Student: The target is the exodeoxyribonuclease 7 small subunit from a Chloroflexota bacterium, possibly just one domain of it: MSEELTYEQALELLDRKLKALEDGDLSLDAALSVVDEARTYLRVCEQRLEEARKRIEVRPEGAGLEGPR

The starting design is an 89-residue minibinder: MSLEEKFKEAIEKIKEELKKLKEVDPDDLEEIIEIIKDGIKYSLEALLYIAIAFKNSKNLSEEMKKLIKEFAKVSLEFRKVSKELLKKN

A model of the two together, with the target as the first chain:
Amino acid sequence: MSEELTYEQALELLDRKLKALEDGDLSLDAALSVVDEARTYLRVCEQRLEEARKRIEVRPEGAGLEGPR
Amino acid sequence: MSLEEKFKEAIEKIKEELKKLKEVDPDDLEEIIEIIKDGIKYSLEALLYIAIAFKNSKNLSEEMKKLIKEFAKVSLEFRKVSKELLKKN
């Protein structure tokens, strides 16, 4: 998967990995792969949220109100 | 500090952030983003501990298995709450 995942796309993929962990019937190799993928998707989410936070600090209107540009 | 204790502590911190997320003003986007970022930080720590546990032992203790399920449940709930808040803008 490319590193161009959106926040929502990364969350969807993360949800699937968390559900696999919750089930708990994973082989050792599958569990490590699931953990690795979950961490990857969380880092994408972290990156997208940091980008969004920076826009709020510079232009707070981007968070909820379309005020002046 | 044992691996299990560190993992349990990370789960408790995620639960604290989830509580904050459920109580935050839904119009306070800056606070919502900060809470979610903190939740992600603790989730990354928890996942690191899970990875270490699997690498160090072919047979996880019953306590570790229980904690992994608890982490997953709390993380899915956190994800659900955060999604609803961010969709409201």
């Amino acid at each position: 998967m490319s590193e161009e995942l959106t926040y929502e796309q990364a969350l969807e993929l993360l949800d699937r990995k968390l559900k696999a962990l919750e089930d708990g019937d994973l082989s050792l190799d599958a569990a490590l792969s699931v953990v690795d993928e979950a961490r990857t998707y969380l880092r994408v989410c972290e990156q997208r949220l940091e980008e969004a936070r920076k826009r709020i600090e510079v232009r707070p209107e981007g968070a909820g109100l379309e005020g002046p540009r | 500090m044992s691996l299990e204790e560190k993992f349990k502590e990370a789960i408790e911190k995620i639960k604290e952030e989830l509580k904050k997320l459920k109580e935050v003003d839904p119009d306070d986007l800056e606070e919502i983003i900060e809470i979610i970022k903190d939740g992600i930080k603790y989730s990354l720590e928890a996942l690191l501990y899970i990875a270490i546990a699997f690498k160090n032992s072919k047979n996880l203790s019953e306590e570790m298995k229980k904690l992994i399920k608890e982490f997953a449940k709390v993380s899915l709930e956190f994800r659900k709450v955060s999604k609803e808040l961010l969709k409201k803008n």

How does it sit on the target?

Tutor: The structures and binding effects we discuss are all computed, with none measured at the bench. The binder lays its second and third helices against a largely helical surface. On helix 2, binder L29, I33 and I36 cover the region of target L49, R53 and I56. Binder I40, L44 and L47 follow the target from E46 back to V35, and binder F54 meets target L28, A31 and L32. On helix 3, binder I68, F71, A72 and L76 gather around target L18 and L21. Salt bridges link binder K37 to target E50 and binder R79 to target D15.

Student: What happens with S43W, in the binder's helix 2?

Tutor: The swap is predicted to be deleterious, so the starting design stays. Serine only grazes target L42, while tryptophan rests against target L14 and L42. Elsewhere, binder K73 loses contact with target E22. The bulky ring may disturb how the helices sit, despite its added contact.

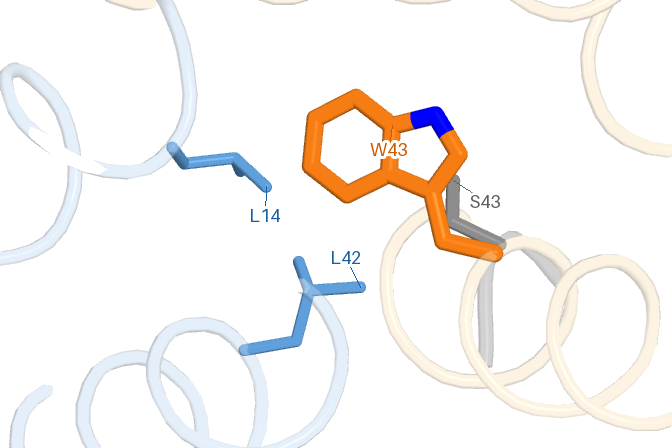
S43W beside target L14 and L42, with the old side chain gray, the new one orange and target residues blue. The close-ups each come from a single predicted structure, whose polar contacts are dashed; the text counts only contacts that most of the models share.

Student: And the mutant L44P+L76M?

Tutor: It is strongly disfavored by the calculation and is dropped. Binder L44, in helix 2, lies against target R39, L42 and R43, and binder L76, in helix 3, against target D15, L18 and K19. The mutant cannot be placed reliably, so its contacts are unknown. Proline tends to break helices and is the likelier culprit, but the swaps are not tested separately.

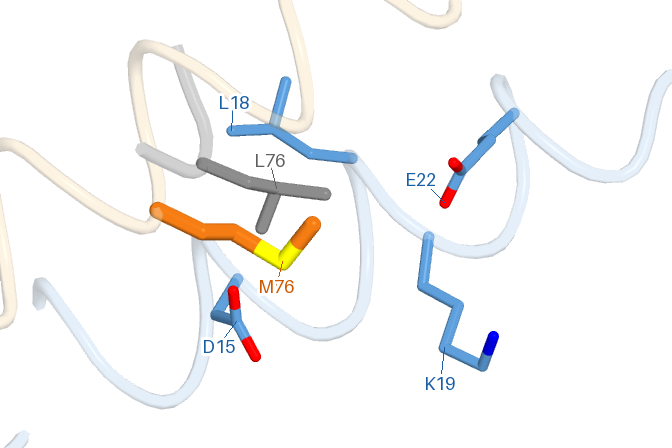
L76M with target D15, L18, K19 and E22.

Student: How does K37Q+A72V fare?

Tutor: The modelled interaction gets stronger, making this the best design so far. In helix 2, K37 pairs with target E50 but also sits near the positive target R53. Uncharged glutamine keeps the contact with target L49 and hydrogen-bonds to target E46 and E50, plausibly satisfying the acids without the repulsion. In helix 3, valine touches target L18 and E22, where alanine touches L21 and E22. Binder L44 gains a backbone hydrogen bond to target R39, while binder K73 and S75 lose their contacts. Both swaps carry forward, and neither can take sole credit.

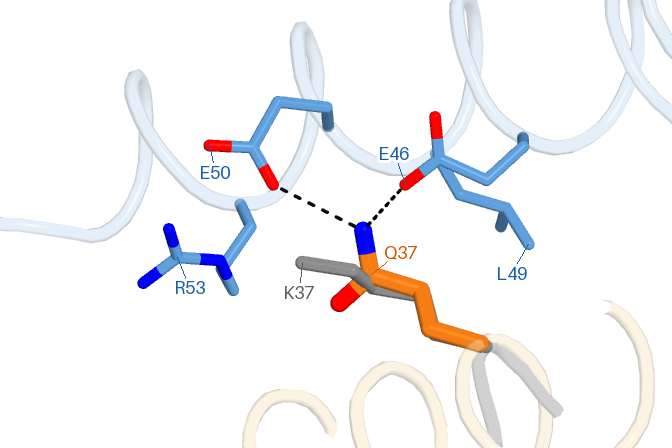
K37Q among target E46, L49, E50 and R53.

Student: What about Q37N at that same position?

Tutor: That is computed to be unfavorable, and glutamine stays. Asparagine has the same amide on a shorter side chain. It loses the hydrogen bonds to target E46 and E50 and only brushes E46 and L49, which suggests that reach matters here. Binder E30 also comes near the like-charged target E57, and binder R79 loses its salt bridge.

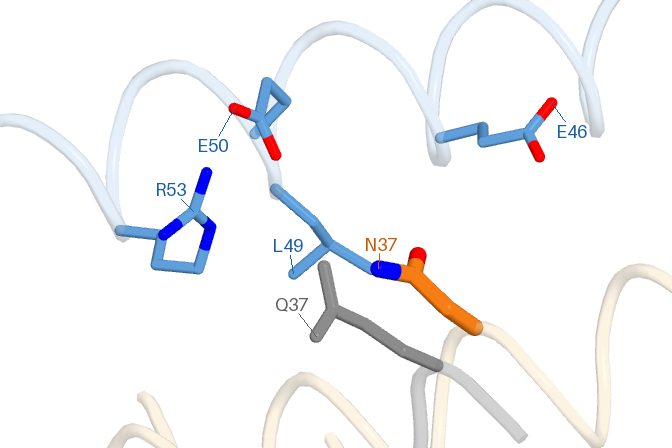
Q37N with target E46, L49, E50 and R53.

Student: What does L44F+I50L do in helix 2?

Tutor: This mutant is less likely to bind, by the model, and is set aside. Phenylalanine keeps target R39 and L42 and adds R43, but lacks leucine's backbone hydrogen bond to R39. Binder position 50 touches target V35 either way, and binder F54 now does too. A poorer fit of either new side chain could be responsible.

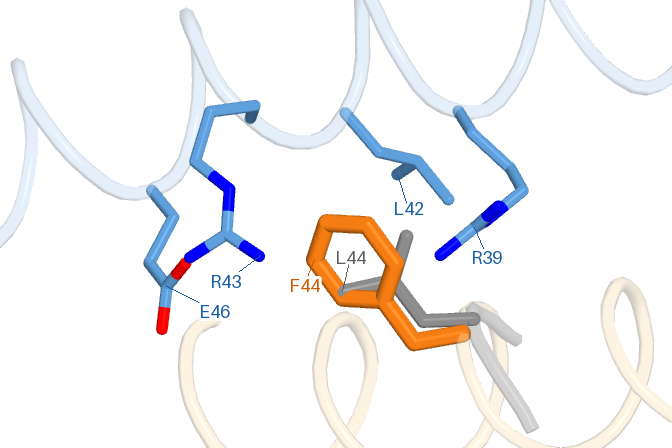
L44F near target R39, L42, R43 and E46.

Student: And L44Y alone?

Tutor: The modelled interaction gets weaker, so leucine remains. Tyrosine still lies against target R39 and L42, and a different hydrogen bond to R39 replaces the backbone one. Such similar contacts don't explain the loss, though together with the previous mutant it hints that an aromatic ring suits this spot poorly.

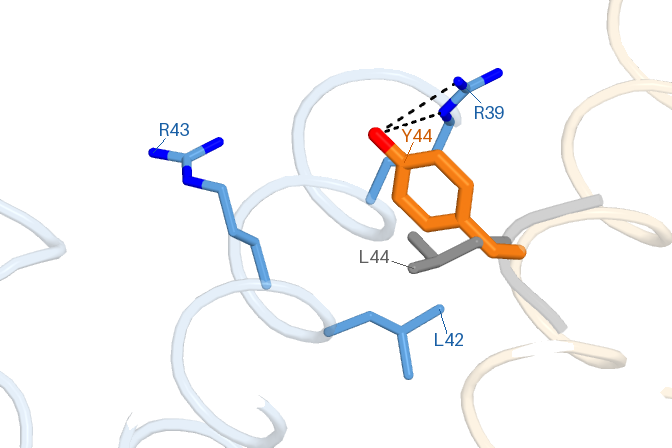
L44Y alongside target R39, L42 and R43.

Student: What comes of L48G, a turn further along helix 2?

Tutor: It is predicted to be neutral and is not adopted. Leucine and glycine both merely skim target R39, so there is little packing to lose. The backbone hydrogen bond from binder L44 to target R39 disappears as well, suggesting that this bond is not decisive by itself.

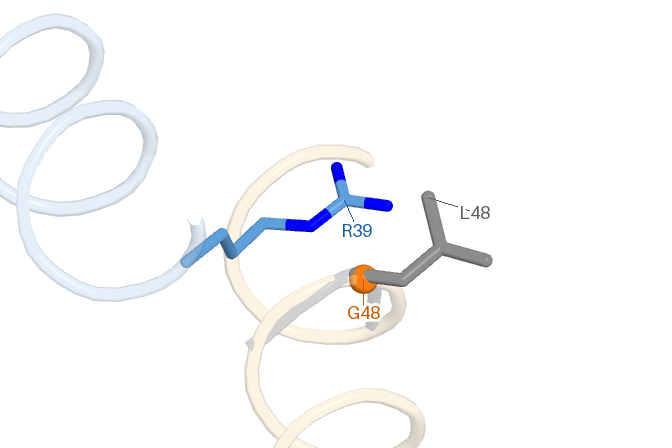
L48G next to target R39.

Student: How about F54Y, toward the end of helix 2?

Tutor: The swap is predicted to be beneficial and joins the best design so far. Phenylalanine contacts target L28 and A31, whereas tyrosine keeps only A31 and shows no new hydrogen bond. The contacts therefore don't account for the gain. A hydroxyl might suit a partly exposed edge, but that is conjecture.

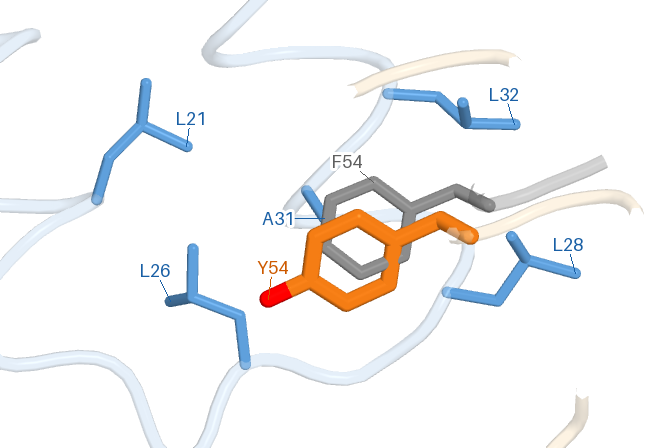
F54Y amid target L21, L26, L28, A31 and L32.

Student: What is the effect of I33Q, early in helix 2?

Tutor: It is disfavored by the calculation, and isoleucine is retained. Isoleucine nestles against target L49, A52 and R53, while glutamine holds only R53. Binder L29 also loses target I56, and the hydrogen bonds from binder Q37 to target E46 and from binder L44 to target R39 vanish. A polar amide probably covers this greasy patch poorly, loosening its neighbors too.

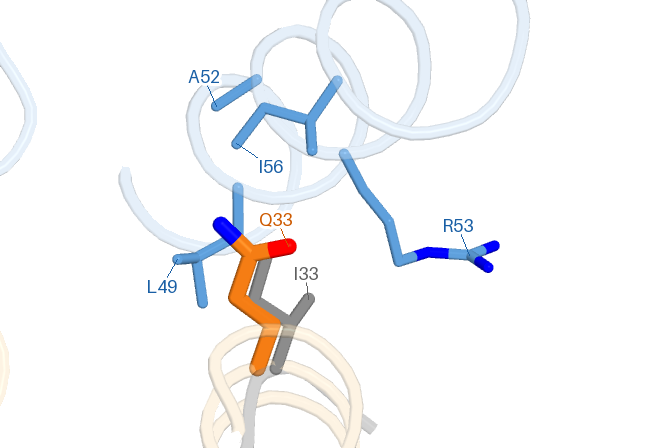
I33Q facing target L49, A52, R53 and I56.

Student: And F78A, in helix 3?

Tutor: The modelled interaction is about the same, so the swap is left out. Neither residue makes lasting contact with the target, which may be why removing a large ring matters so little.

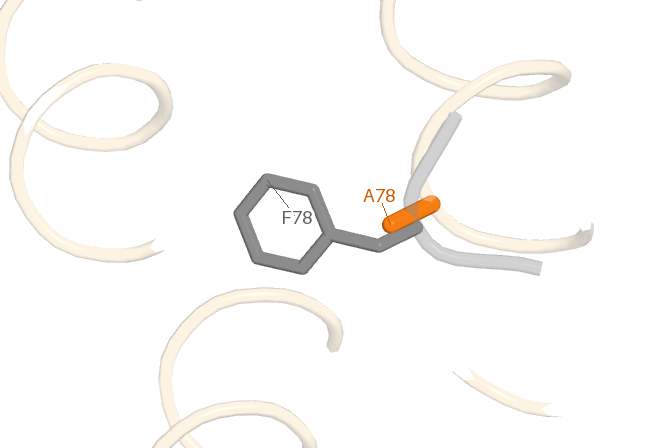
F78A, with no target residue close enough to draw.

Student: What about K73H on the same helix?

Tutor: It is computed to be neutral, and lysine stays. In the best design so far, K73 has no consistent partner on the target, and histidine finds none either.

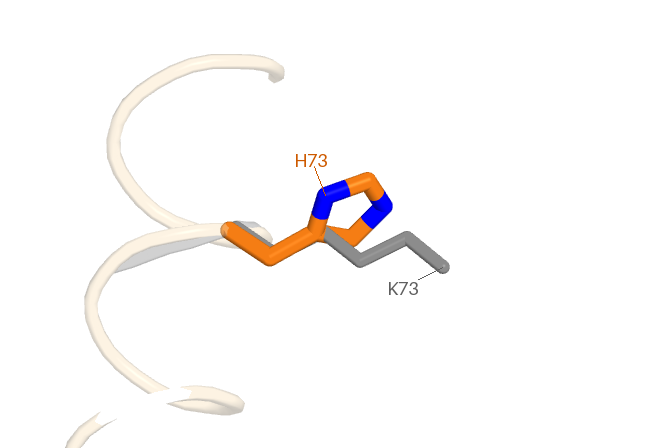
K73H, with no target residue near enough to show.

Student: How does K55R do, back in helix 2?

Tutor: The calculation neither favors nor disfavors it, and it is not kept. Both side chains lean on target L32. Each offers a long hydrocarbon stem with a positive tip, so they seem interchangeable against this leucine.

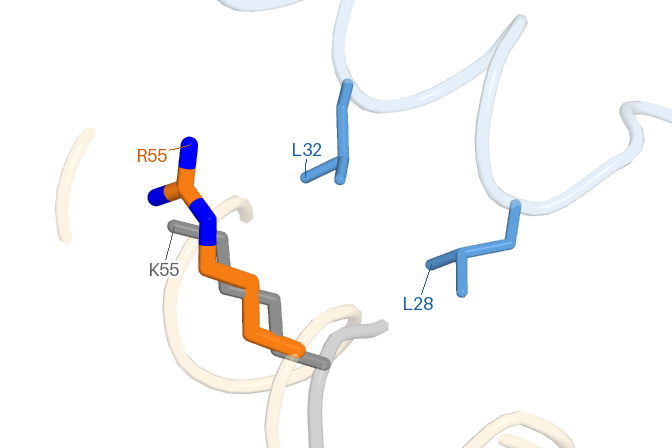
K55R beside target L28 and L32.

Student: What happens with L48Y?

Tutor: That mutant is about as likely to bind, by the model, and leucine stays. Tyrosine, like leucine, makes only glancing contact with target R39. Since glycine is tolerated too, this helix 2 position appears to lie on the fringe of the interface.

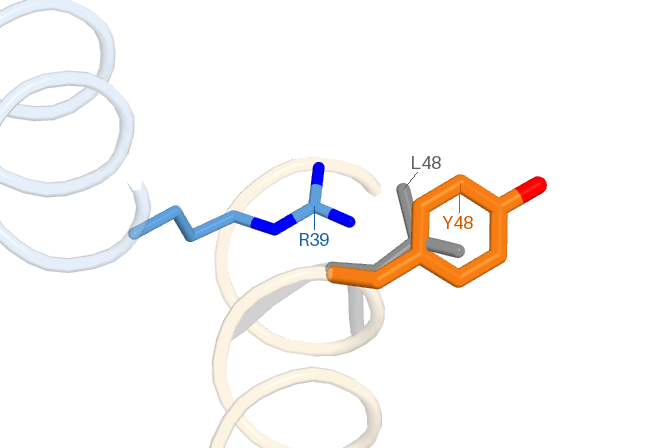
L48Y near target R39.

Student: And R79G, in helix 3?

Tutor: It is favored by the calculation and becomes part of the best design so far. By this stage arginine rests on target L11 and D15 without its original salt bridge. Glycine hardly reaches L11, but binder S82 gains a hydrogen bond to target Y7, and binder K83 meets target E8. Glycine usually costs helix stability, yet removing the long side chain may let this end of the helix settle against the target.

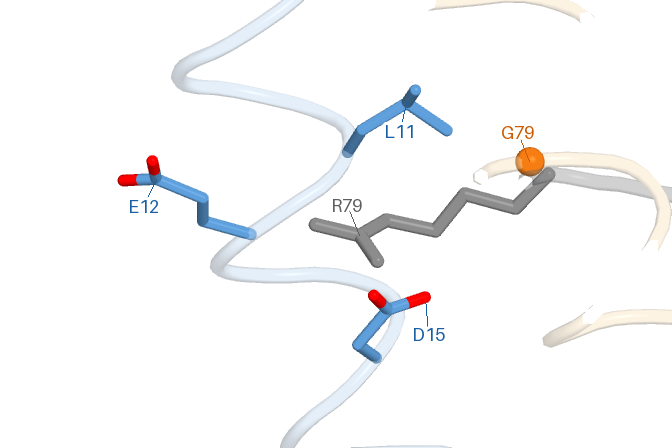
R79G with target L11, E12 and D15.

Student: What does I33Y+F71V give?

Tutor: The pair is predicted to be deleterious and is discarded. In helix 2, tyrosine keeps isoleucine's contacts with target L49, A52 and R53 and adds I56. In helix 3, valine loses phenylalanine's hold on target L18. Binder Q37 trades its hydrogen bond to target E46 for one to R53, and binder L47 leaves target V35. The cost could come from uncovering L18, from accommodating tyrosine, or both.

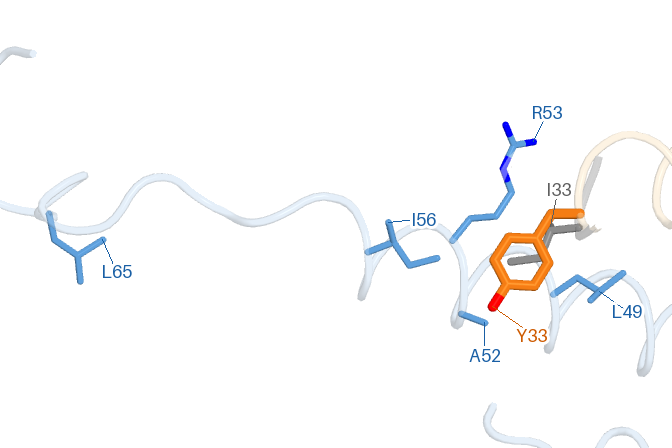
I33Y among target L49, A52, R53, I56 and L65.

Student: How about K73H+K87R, both in helix 3?

Tutor: Together they are predicted to be neutral, and neither is carried forward. Histidine now hydrogen-bonds to target E22, where K73 has no stable contact. Arginine loses the faint contact K87 makes with target E8. These polar contacts are probably too exposed to count for much.

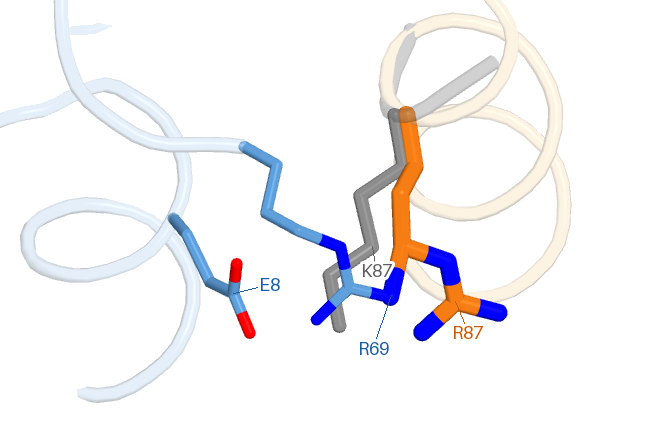
K87R with target E8 and R69.

Student: And K87R by itself?

Tutor: The modelled interaction is essentially unchanged, so lysine stays. Here arginine forms a salt bridge with target E8, which lysine only brushes. Competition from water may offset that attraction, and the bridge's absence in the paired mutant suggests it is easily lost.

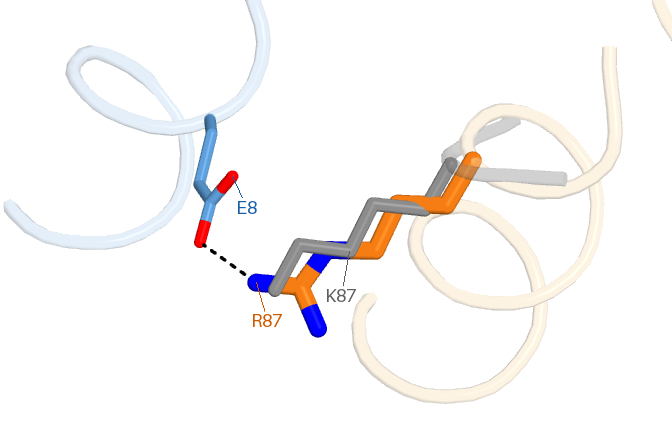
K87R beside target E8.

Student: Which design comes out best overall?

Tutor: The one carrying K37Q+F54Y+A72V+R79G. It is far more likely to bind than the start, by the model, and its interface is predicted with confidence. Its sequence is: MSLEEKFKEAIEKIKEELKKLKEVDPDDLEEIIEIIQDGIKYSLEALLYIAIAYKNSKNLSEEMKKLIKEFVKVSLEFGKVSKELLKKN

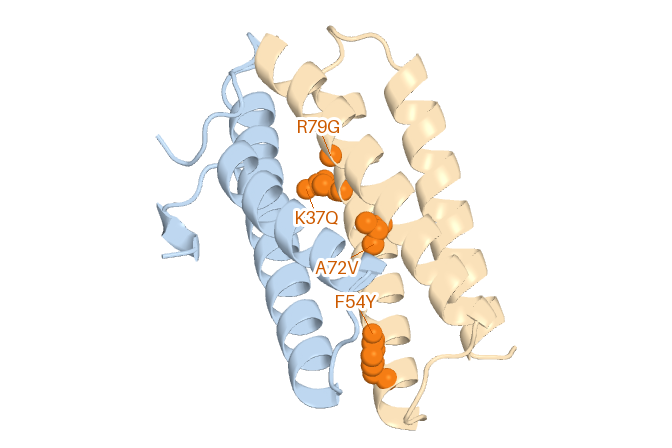
The whole final complex, with the target pale blue, the binder pale orange and side chains that differ from the start as orange spheres.

Student: So what does this target want from a binder?

Tutor: The predictions favor a long hydrophobic face on intact helices. On helix 2, aliphatic side chains at binder 29, 33, 36, 40, 44 and 47 track the target from I56 back to V35. On helix 3, binder I68, F71 and V72 cover target L18 and L21, with binder L76 alongside and binder L86 on target Y7 and L49.

At binder 37, they favor glutamine, uncharged and long enough to reach target E46 and E50, though its gain is seen only together with V72. They also favor tyrosine at binder 54 and glycine over arginine at 79, which may help binder S82 and K83 reach target Y7 and E8.

They disfavor glutamine at binder 33, the shorter amide at 37, tryptophan at 43 and tyrosine at 44. Proline or phenylalanine at 44 and valine at 71 are suspect, but appear only in paired swaps. The swaps at binder 48, 55, 73, 78 and 87 make little predicted difference, so the calculations favor a well-fitting central face over extra bulk or new polar contacts at the rim.